Side-chain replacements in an antibody Fv against an Arabis alpina leucine-rich repeat protein

The target is the leucine-rich repeat-containing N-terminal plant-type domain-containing protein of Arabis alpina, possibly a single domain of it: MDGPFPIKELKDLTNLELLDLSSNRFSGSIPGRELSNLVKLKALDLSGNDFSGSVELKVFVGICELKNMQELDLSRNKLVATI

The starting Fv, numbered sequentially along VH and along VL, is: VH: QVQLVQSGAEVKKPGSSVKVSCKASGGSFITKLIGWVRQAPGQGLEWVGSVIPVLDKINYARKFQGRVTITADKSSNIAYMELTSLRFEDTAVYYCARRDSIRAVERGGSQKYEFGVWGQGTTVTVSS VL: QSALTQPPSASGSPGQSVTISCTGTYNDIGGYNDVSWYQQHAGKVPKLMIFEVSKRPSGVPDRFSGSKSGNTASLTVSGLQAEDEADYYCSSSNYKDNTMVFGGGTKLTVL

This is the structural model for those sequences.
Amino acid sequence: MDGPFPIKELKDLTNLELLDLSSNRFSGSIPGRELSNLVKLKALDLSGNDFSGSVELKVFVGICELKNMQELDLSRNKLVATI
Amino acid sequence: QVQLVQSGAEVKKPGSSVKVSCKASGGSFITKLIGWVRQAPGQGLEWVGSVIPVLDKINYARKFQGRVTITADKSSNIAYMELTSLRFEDTAVYYCARRDSIRAVERGGSQKYEFGVWGQGTTVTVSS
Amino acid sequence: QSALTQPPSASGSPGQSVTISCTGTYNDIGGYNDVSWYQQHAGKVPKLMIFEVSKRPSGVPDRFSGSKSGNTASLTVSGLQAEDEADYYCSSSNYKDNTMVFGGGTKLTVL
Repeated sequence: MDGPFPIKELKDLTNLELLDLSSNRFSGSIPGRELSNLVKLKALDLSGNDFSGSVELKVFVGICELKNMQELDLSRNKLVATI
Repeated sequence: QVQLVQSGAEVKKPGSSVKVSCKASGGSFITKLIGWVRQAPGQGLEWVGSVIPVLDKINYARKFQGRVTITADKSSNIAYMELTSLRFEDTAVYYCARRDSIRAVERGGSQKYEFGVWGQGTTVTVSS
Repeated sequence: QSALTQPPSASGSPGQSVTISCTGTYNDIGGYNDVSWYQQHAGKVPKLMIFEVSKRPSGVPDRFSGSKSGNTASLTVSGLQAEDEADYYCSSSNYKDNTMVFGGGTKLTVL
């Protein structure tokens, strides 16, 4: 799989508990704000892709609103830590 | 790049228990569906059960309900299958296997079982 | 329990095509698209050849193809080669109870 994060396909799946897109060729930004609607999400594995951008500014800004989140794997990507 | 490495062969007496381990090498499997499949000598494949560790979502084949316990240690990336009250007919190779494809799991949704990564198998022999 | 029926054996000559059937019910095959096929050489671990009825994992040759019609799924091996001699298992899932079942297996012989 390649291309951007498939937000259009996923944004309305409000009962989603687990999303595992690991070990693909996805690229671009992780849409943290748009993911905040997935309020039941417990685990997000985006590891092993080509995602880029700031973890703090693009990912955590939305994902911190997900009260049920237990596991987030962003390893092996092109992300940067910036403040 | 992920390998599943299972614990070694075991010889057990009827009525005892066995616990087989399955460790992911080179990656994590806490977000993966981990299945257990056995094969008795000269026989076909038989599904025993599965776990999605991060969700504690466990399913057992009806035949094994009450005798099998599947668990996972998320910190060590090890899944376990314990089979109790062993019988002669439980003699088999026990495989762990992992789903490899993209996975979206909804509450109350269905699961797909396509096992692309297999452990080497653990031979369990039940004999007196 | 096995709800999936496979022929116990199949055979073909090199270069020919062989089709292995896997018959279940509507709840096993007809109404769901989670049919997989596994190849197992003697003494080896199973290998996933087909998933979701007709999809091939990376590294599986396109001479392996899958389909279904009604309650019967099929694995077709075209351009048969000696290394295709193995046992083949189908599997399906029940989406409602999240269980899995295998067929009894088919021994494919290359003549």

All structures and changes in binding described here are computed predictions, not measurements.

1. Carrying VH isoleucine 30 to threonine and VH isoleucine 102 to threonine, the binder is predicted to bind more weakly than the starting design, which remains the working design. Originally, VH Ile30 in CDR-H1 rests against target Glu71, and VH Ile102 in CDR-H3 against target Met1, Leu21, Asn24 and Phe26. Threonine is smaller and more polar, which may suit that largely hydrophobic patch poorly, but the mutant cannot be placed reliably on the target, so its contacts are unknown.

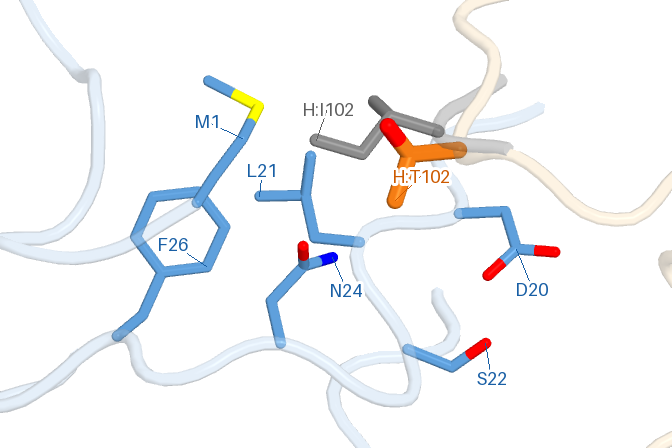
VH isoleucine 102 to threonine near target Met1, Leu21, Asn24 and Phe26, with the old side chain gray, the new one orange and target residues blue. Throughout, dashed lines are the polar contacts of just the one model drawn; the discussion ignores those that don't recur across predictions.

2. The next mutant combines VH isoleucine 102 to alanine, VH arginine 103 to leucine and VL asparagine 33 to aspartate. Predicted affinity improves greatly, and this becomes the working design. VH Leu103 keeps arginine's backbone hydrogen bond to target Asp20 and adds packing on target Leu18, which VH Val54 now reaches too. VH Ala102 retains only target Leu21, and VL position 33 makes no lasting contact before or after. Covering Leu18 with nonpolar side chains is a plausible source of the gain, though no replacement is tested alone.

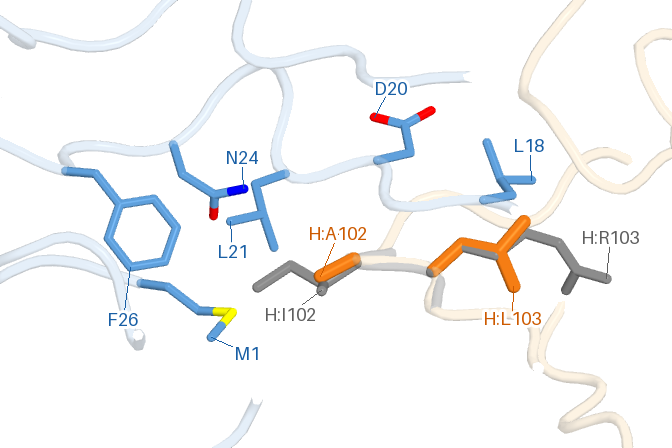
VH isoleucine 102 to alanine and arginine 103 to leucine, with target Leu18, Asp20, Leu21 and Phe26.

3. The effect of VH arginine 99 to lysine and VH alanine 102 to isoleucine is better predicted engagement, and both are carried forward. The restored VH Ile102 extends beyond target Leu21 to Met1 and Phe26, while neither residue at VH position 99 holds a steady contact. Fuller coverage of the hydrophobic patch probably helps, which suggests that the previous mutant gained despite its alanine.

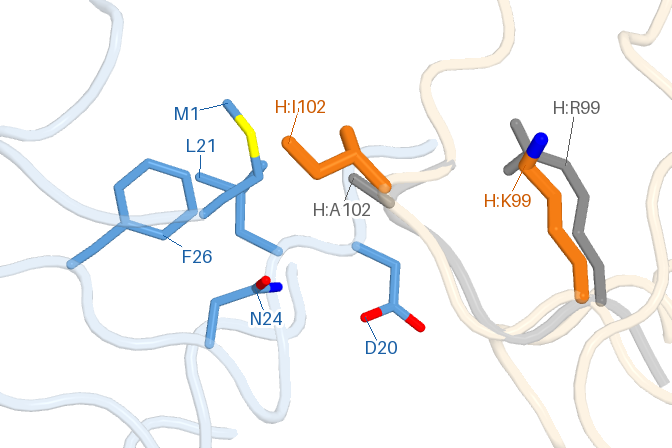
VH alanine 102 to isoleucine and arginine 99 to lysine, with target Met1, Leu21 and Phe26.

4. With VH leucine 55 to phenylalanine and VH leucine 103 to phenylalanine, the modelled interaction is much weaker than that of the working design, and both are dropped. Each ring keeps its leucine's partners: target Glu17, Leu18 and Lys42 for position 55 in CDR-H2, and target Leu18 and Asp20 for position 103. Elsewhere, VH Val54 loses target Leu18, VH Glu106 loses target Leu13, and VH Arg107 loses target Lys40. The bulkier rings may nudge their neighbors out of place.

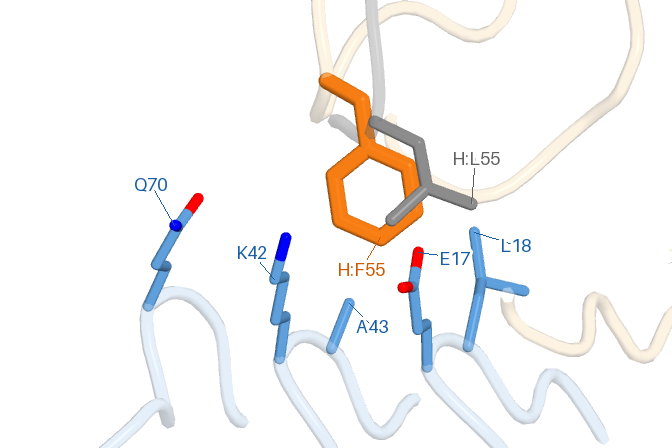
VH leucine 55 to phenylalanine, with target Glu17, Leu18 and Lys42.

5. Changing VH glutamate 106 to aspartate and VH arginine 107 to serine weakens predicted affinity, so the working design stands. VH Glu106 lies against target Leu13, Asn15 and Leu16, whereas the shorter aspartate reaches only Asn15. VH Ser107 preserves the backbone hydrogen bond to target Asn15 and the packing on Glu17, but no longer meets Lys40. Removing a positive charge near that lysine apparently fails to make up for the lost packing.

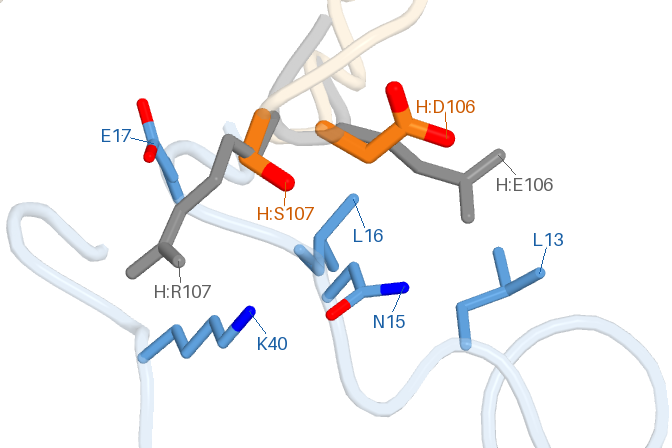
VH arginine 107 to serine and glutamate 106 to aspartate, with target Leu13, Asn15, Leu16, Glu17 and Lys40.

6. Together, VH isoleucine 52 to valine, VH leucine 55 to phenylalanine and VH serine 101 to glutamine sharply reduce predicted engagement, and none is kept. Their own contacts hardly change: VH position 52 still grazes target Leu18, position 55 keeps its partners, and position 101 has no stable one. VH Arg107 loses target Lys40 but gains a backbone hydrogen bond to Glu17, and VH Ser28 gains hydrogen bonds to target Asp45 and Ser47. These contacts do not explain so large a drop, although VH Phe55 is shared with mutant 4.

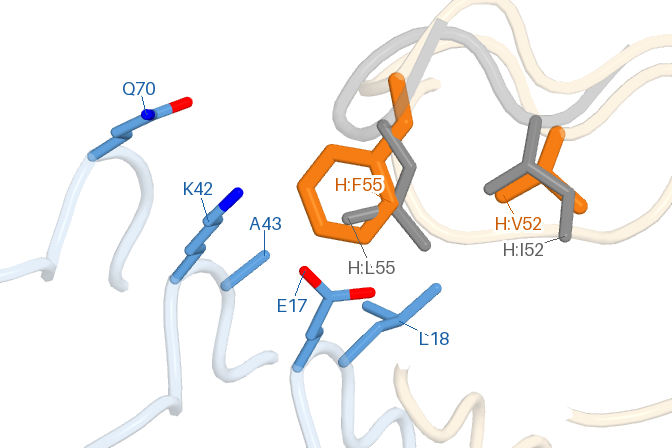
VH leucine 55 to phenylalanine and isoleucine 52 to valine, with target Glu17, Leu18 and Lys42.

7. Bearing VH threonine 31 to arginine and VH valine 54 to leucine, the binder is expected to hold the target less tightly, and the working design is unchanged. VH Arg31 trades threonine's hydrogen bonds to target Asp20 and Asp45 for salt bridges with Asp45 and Glu71. VH Leu54 only brushes target Leu18, Ala43 and Glu71, where valine sits snugly. Packing is also lost between VH Ile30 and target Glu71, VH Lys32 and target Asp20, and VH Leu55 and target Lys42. The new charge pairs seem not to repay this looser fit.

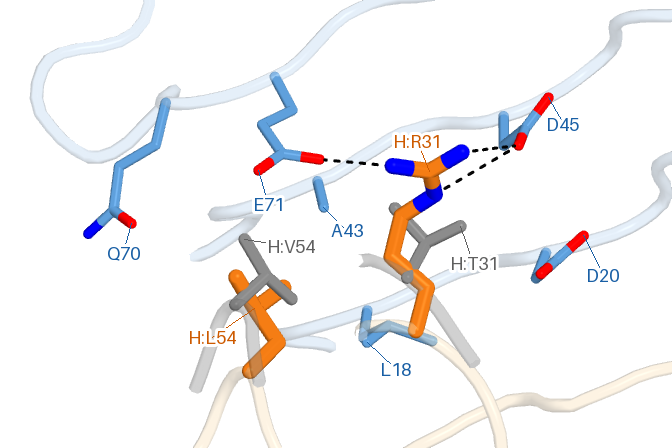
VH threonine 31 to arginine and valine 54 to leucine, with target Leu18, Asp20, Ala43, Asp45 and Glu71.

8. Introducing VH alanine 104 to isoleucine and VH arginine 107 to glutamate improves predicted affinity, giving a new working design. VH Ala104 merely skims target Leu16, Leu18 and Leu19, while isoleucine packs against Leu19. VH Glu107 keeps the backbone bond to target Asn15 and replaces the like-charge encounter with Lys40 by a salt bridge, although it now lies near the similarly charged target Glu17. The added hydrophobic contact, the charge reversal or both could account for the gain.

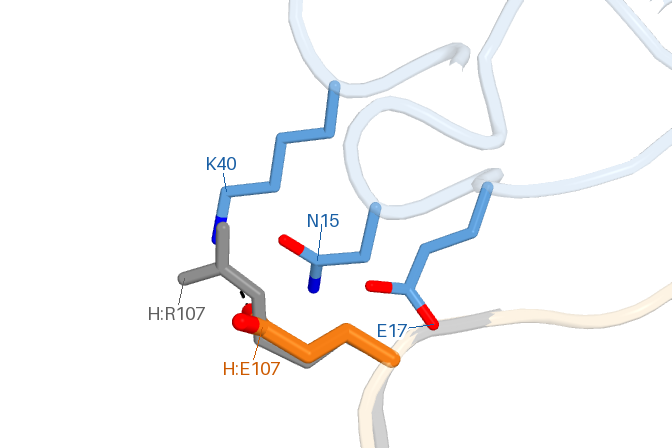
VH arginine 107 to glutamate, with target Asn15, Glu17 and Lys40.

9. Under VH isoleucine 52 to serine and VH valine 54 to isoleucine, computed engagement falls, and neither is retained. VH Ser52 stays at the fringe of target Leu18, and VH Ile54 meets target Leu18, Ala43 and Glu71 just as valine does. VH Lys57 even gains a salt bridge with target Glu17, so the contacts leave the decline unexplained.

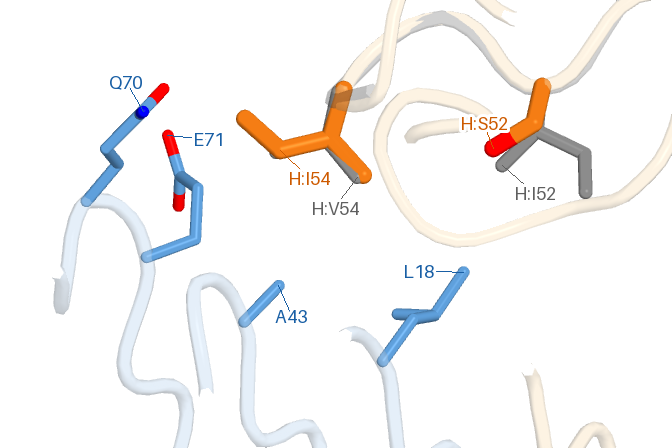
VH valine 54 to isoleucine and isoleucine 52 to serine, with target Leu18, Ala43 and Glu71.

10. Carrying VH serine 101 to proline and VL glycine 31 to alanine, the mutant forms a far weaker predicted interaction and is set aside. Neither original residue touches the target consistently, and no dependable bound arrangement emerges for the mutant. Both replacements restrict backbone freedom, so altered shape in CDR-H3 or CDR-L1 is a possible cause.

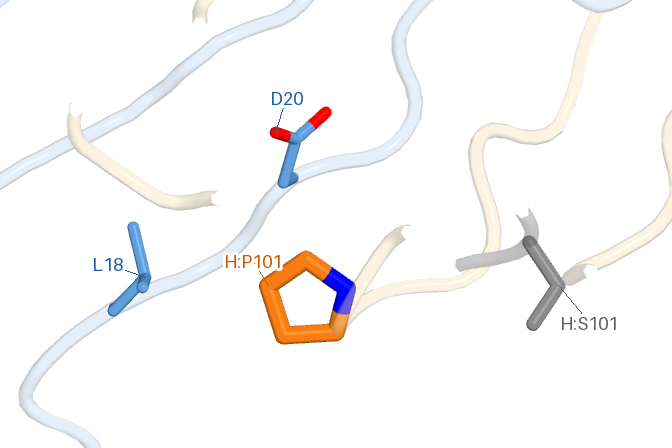
VH serine 101 to proline, with the mutant laid onto the working design's pose beside target Leu18 and Asp20.

11. The combination of VH isoleucine 30 to serine, VH isoleucine 52 to valine and VH serine 101 to proline lowers predicted affinity and is not adopted. VH Ser30 swaps packing on target Glu71 for a hydrogen bond, which may be a poor trade because water competes for such bonds. VH Val52 still grazes target Leu18, and VH Pro101 lightly touches target Asp20, Ser22 and Asn24. Proline here therefore does not always prevent a modelled complex.

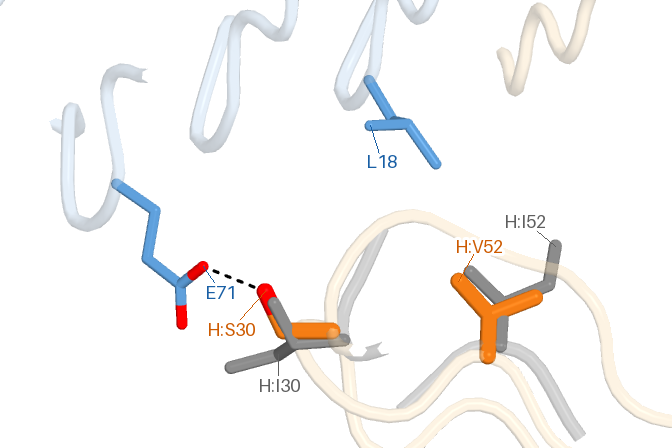
VH isoleucine 30 to serine and isoleucine 52 to valine, with target Leu18 and Glu71.

12. The joint effect of VH threonine 31 to isoleucine, VH leucine 55 to aspartate and VH isoleucine 102 to proline is a large predicted loss, and the working design stays. VH Ile31 adds packing on target Ala43 but lacks the hydroxyl that bonds to Asp20 and Asp45. VH Asp55 forms a salt bridge with target Lys42, yet gives up leucine's packing and sits near the negative Glu17. VH Pro102 loses target Phe26, and VH Leu103 loses target Leu18. New contacts from VH Ile52 to target Leu18 and VH Ile104 to the target's helical Leu10 apparently cannot compensate.

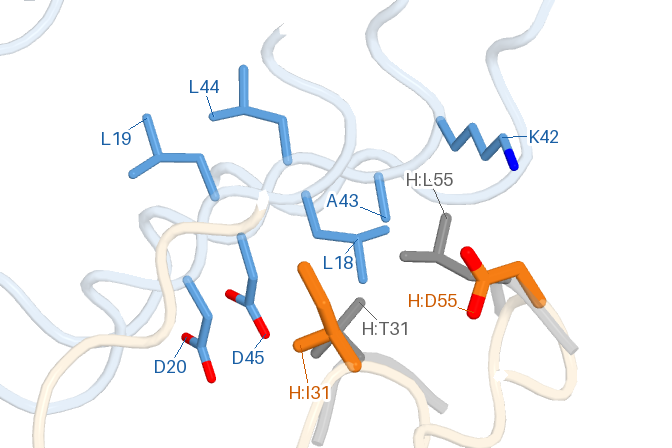
VH threonine 31 to isoleucine and leucine 55 to aspartate, with target Leu18, Asp20, Lys42 and Asp45.

13. With VH threonine 31 to valine, VH glutamate 106 to glutamine and VH glutamate 107 to aspartate, modelled binding is weaker, and all are discarded. Valine resembles threonine in shape, but loses both the hydrogen bonds to the target aspartates and the contact with target Leu18. VH Gln106 adds target Leu13, while VH Asp107 keeps the salt bridge to target Lys40 without packing against it. VH Lys32 and Val54 also lose packing on target Asp20 and Leu18, respectively. The missing hydroxyl is a likely contributor.

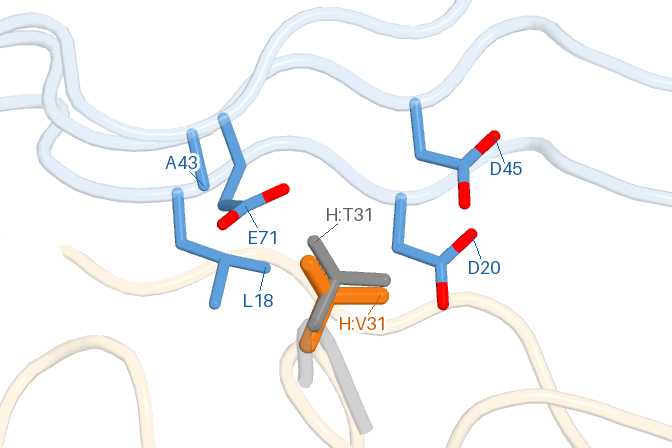
VH threonine 31 to valine, with target Leu18, Asp20 and Asp45.

14. Pairing VH isoleucine 102 to valine with VH glutamate 106 to aspartate greatly weakens predicted affinity, leaving the working design in place. VH Val102 keeps target Leu21 but loses Met1 and Phe26. VH Asp106 holds glutamate's contacts with target Asn15 and Leu16, and VH Ile104 gains Leu16. Reduced hydrophobic coverage probably contributes, but alanine covers just as little in mutant 2, so the size of the drop is not fully explained.

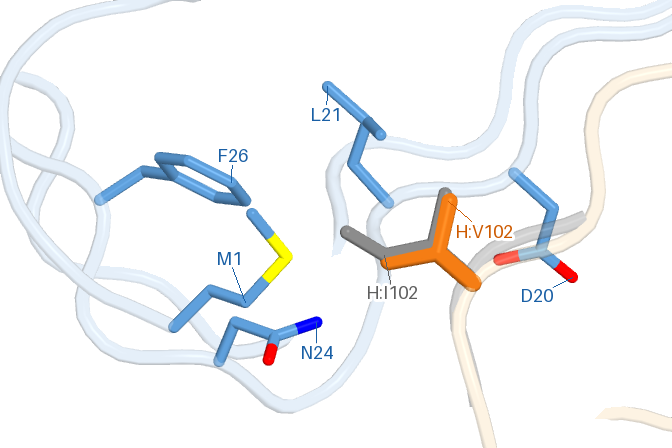
VH isoleucine 102 to valine, with target Met1, Leu21 and Phe26.

15. For VH lysine 32 to leucine, VH isoleucine 52 to arginine and VH glutamate 107 to aspartate, predicted engagement is greatly reduced, and the mutant is not kept. Its position on the target is uncertain. Leucine cannot reproduce the salt bridge from VH Lys32 to target Asp20 or its hydrogen bond to Ser22, and VH Arg52 would bring a bulky charge near target Leu18. Either could matter, whereas VH Asp107 permits a modelled complex in mutant 13.

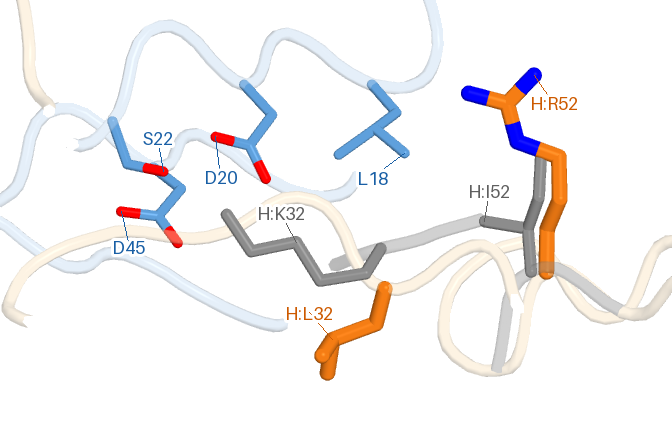
VH lysine 32 to leucine and isoleucine 52 to arginine, with the mutant laid onto the working design's pose beside target Leu18, Asp20 and Ser22.

The best design overall is mutant 8, which has a confidently modelled interface and is predicted to bind far better than the starting Fv. It carries VH Lys99, Leu103, Ile104 and Glu107 and VL Asp33, with VH position 102 back at isoleucine.

Its sequence is: VH: QVQLVQSGAEVKKPGSSVKVSCKASGGSFITKLIGWVRQAPGQGLEWVGSVIPVLDKINYARKFQGRVTITADKSSNIAYMELTSLRFEDTAVYYCARKDSILIVEEGGSQKYEFGVWGQGTTVTVSS VL: QSALTQPPSASGSPGQSVTISCTGTYNDIGGYDDVSWYQQHAGKVPKLMIFEVSKRPSGVPDRFSGSKSGNTASLTVSGLQAEDEADYYCSSSNYKDNTMVFGGGTKLTVL

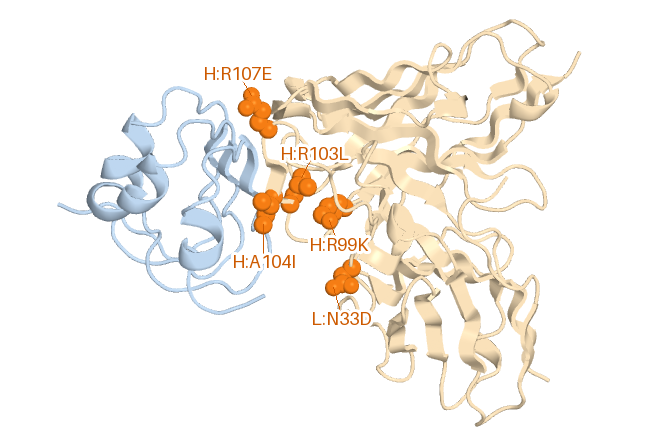
The whole final complex, with the target pale blue, the binder pale orange and side chains that differ from the start as orange spheres.

The predictions favor a VH-led interface centered on the target strand from Glu17 to Asp20. CDR-H3 grips it through backbone hydrogen bonds from VH Leu103 and Val105, with another from Glu107 to target Asn15. Aliphatic side chains supply the packing: VH Ile102 on target Met1, Leu21 and Phe26, VH Ile104 on target Leu19, and VH Val54, Leu55, Leu103 and Val105 around target Leu18. At the edge, VH Ile30 rests on target Glu71.

Among polar contacts, the predictions favor the small hydroxyl-bearing VH Thr31 between target Asp20 and Asp45, the positive VH Lys32 beside target Asp20, and the negative VH Glu107 facing target Lys40, with the full length of glutamate at VH position 106. They disfavor mutants with aromatic rings at VH positions 55 and 103, larger residues at 54, proline at 101, or salt bridges gained at the expense of close packing. Because the replacements come in groups, these preferences are inferences rather than isolated effects.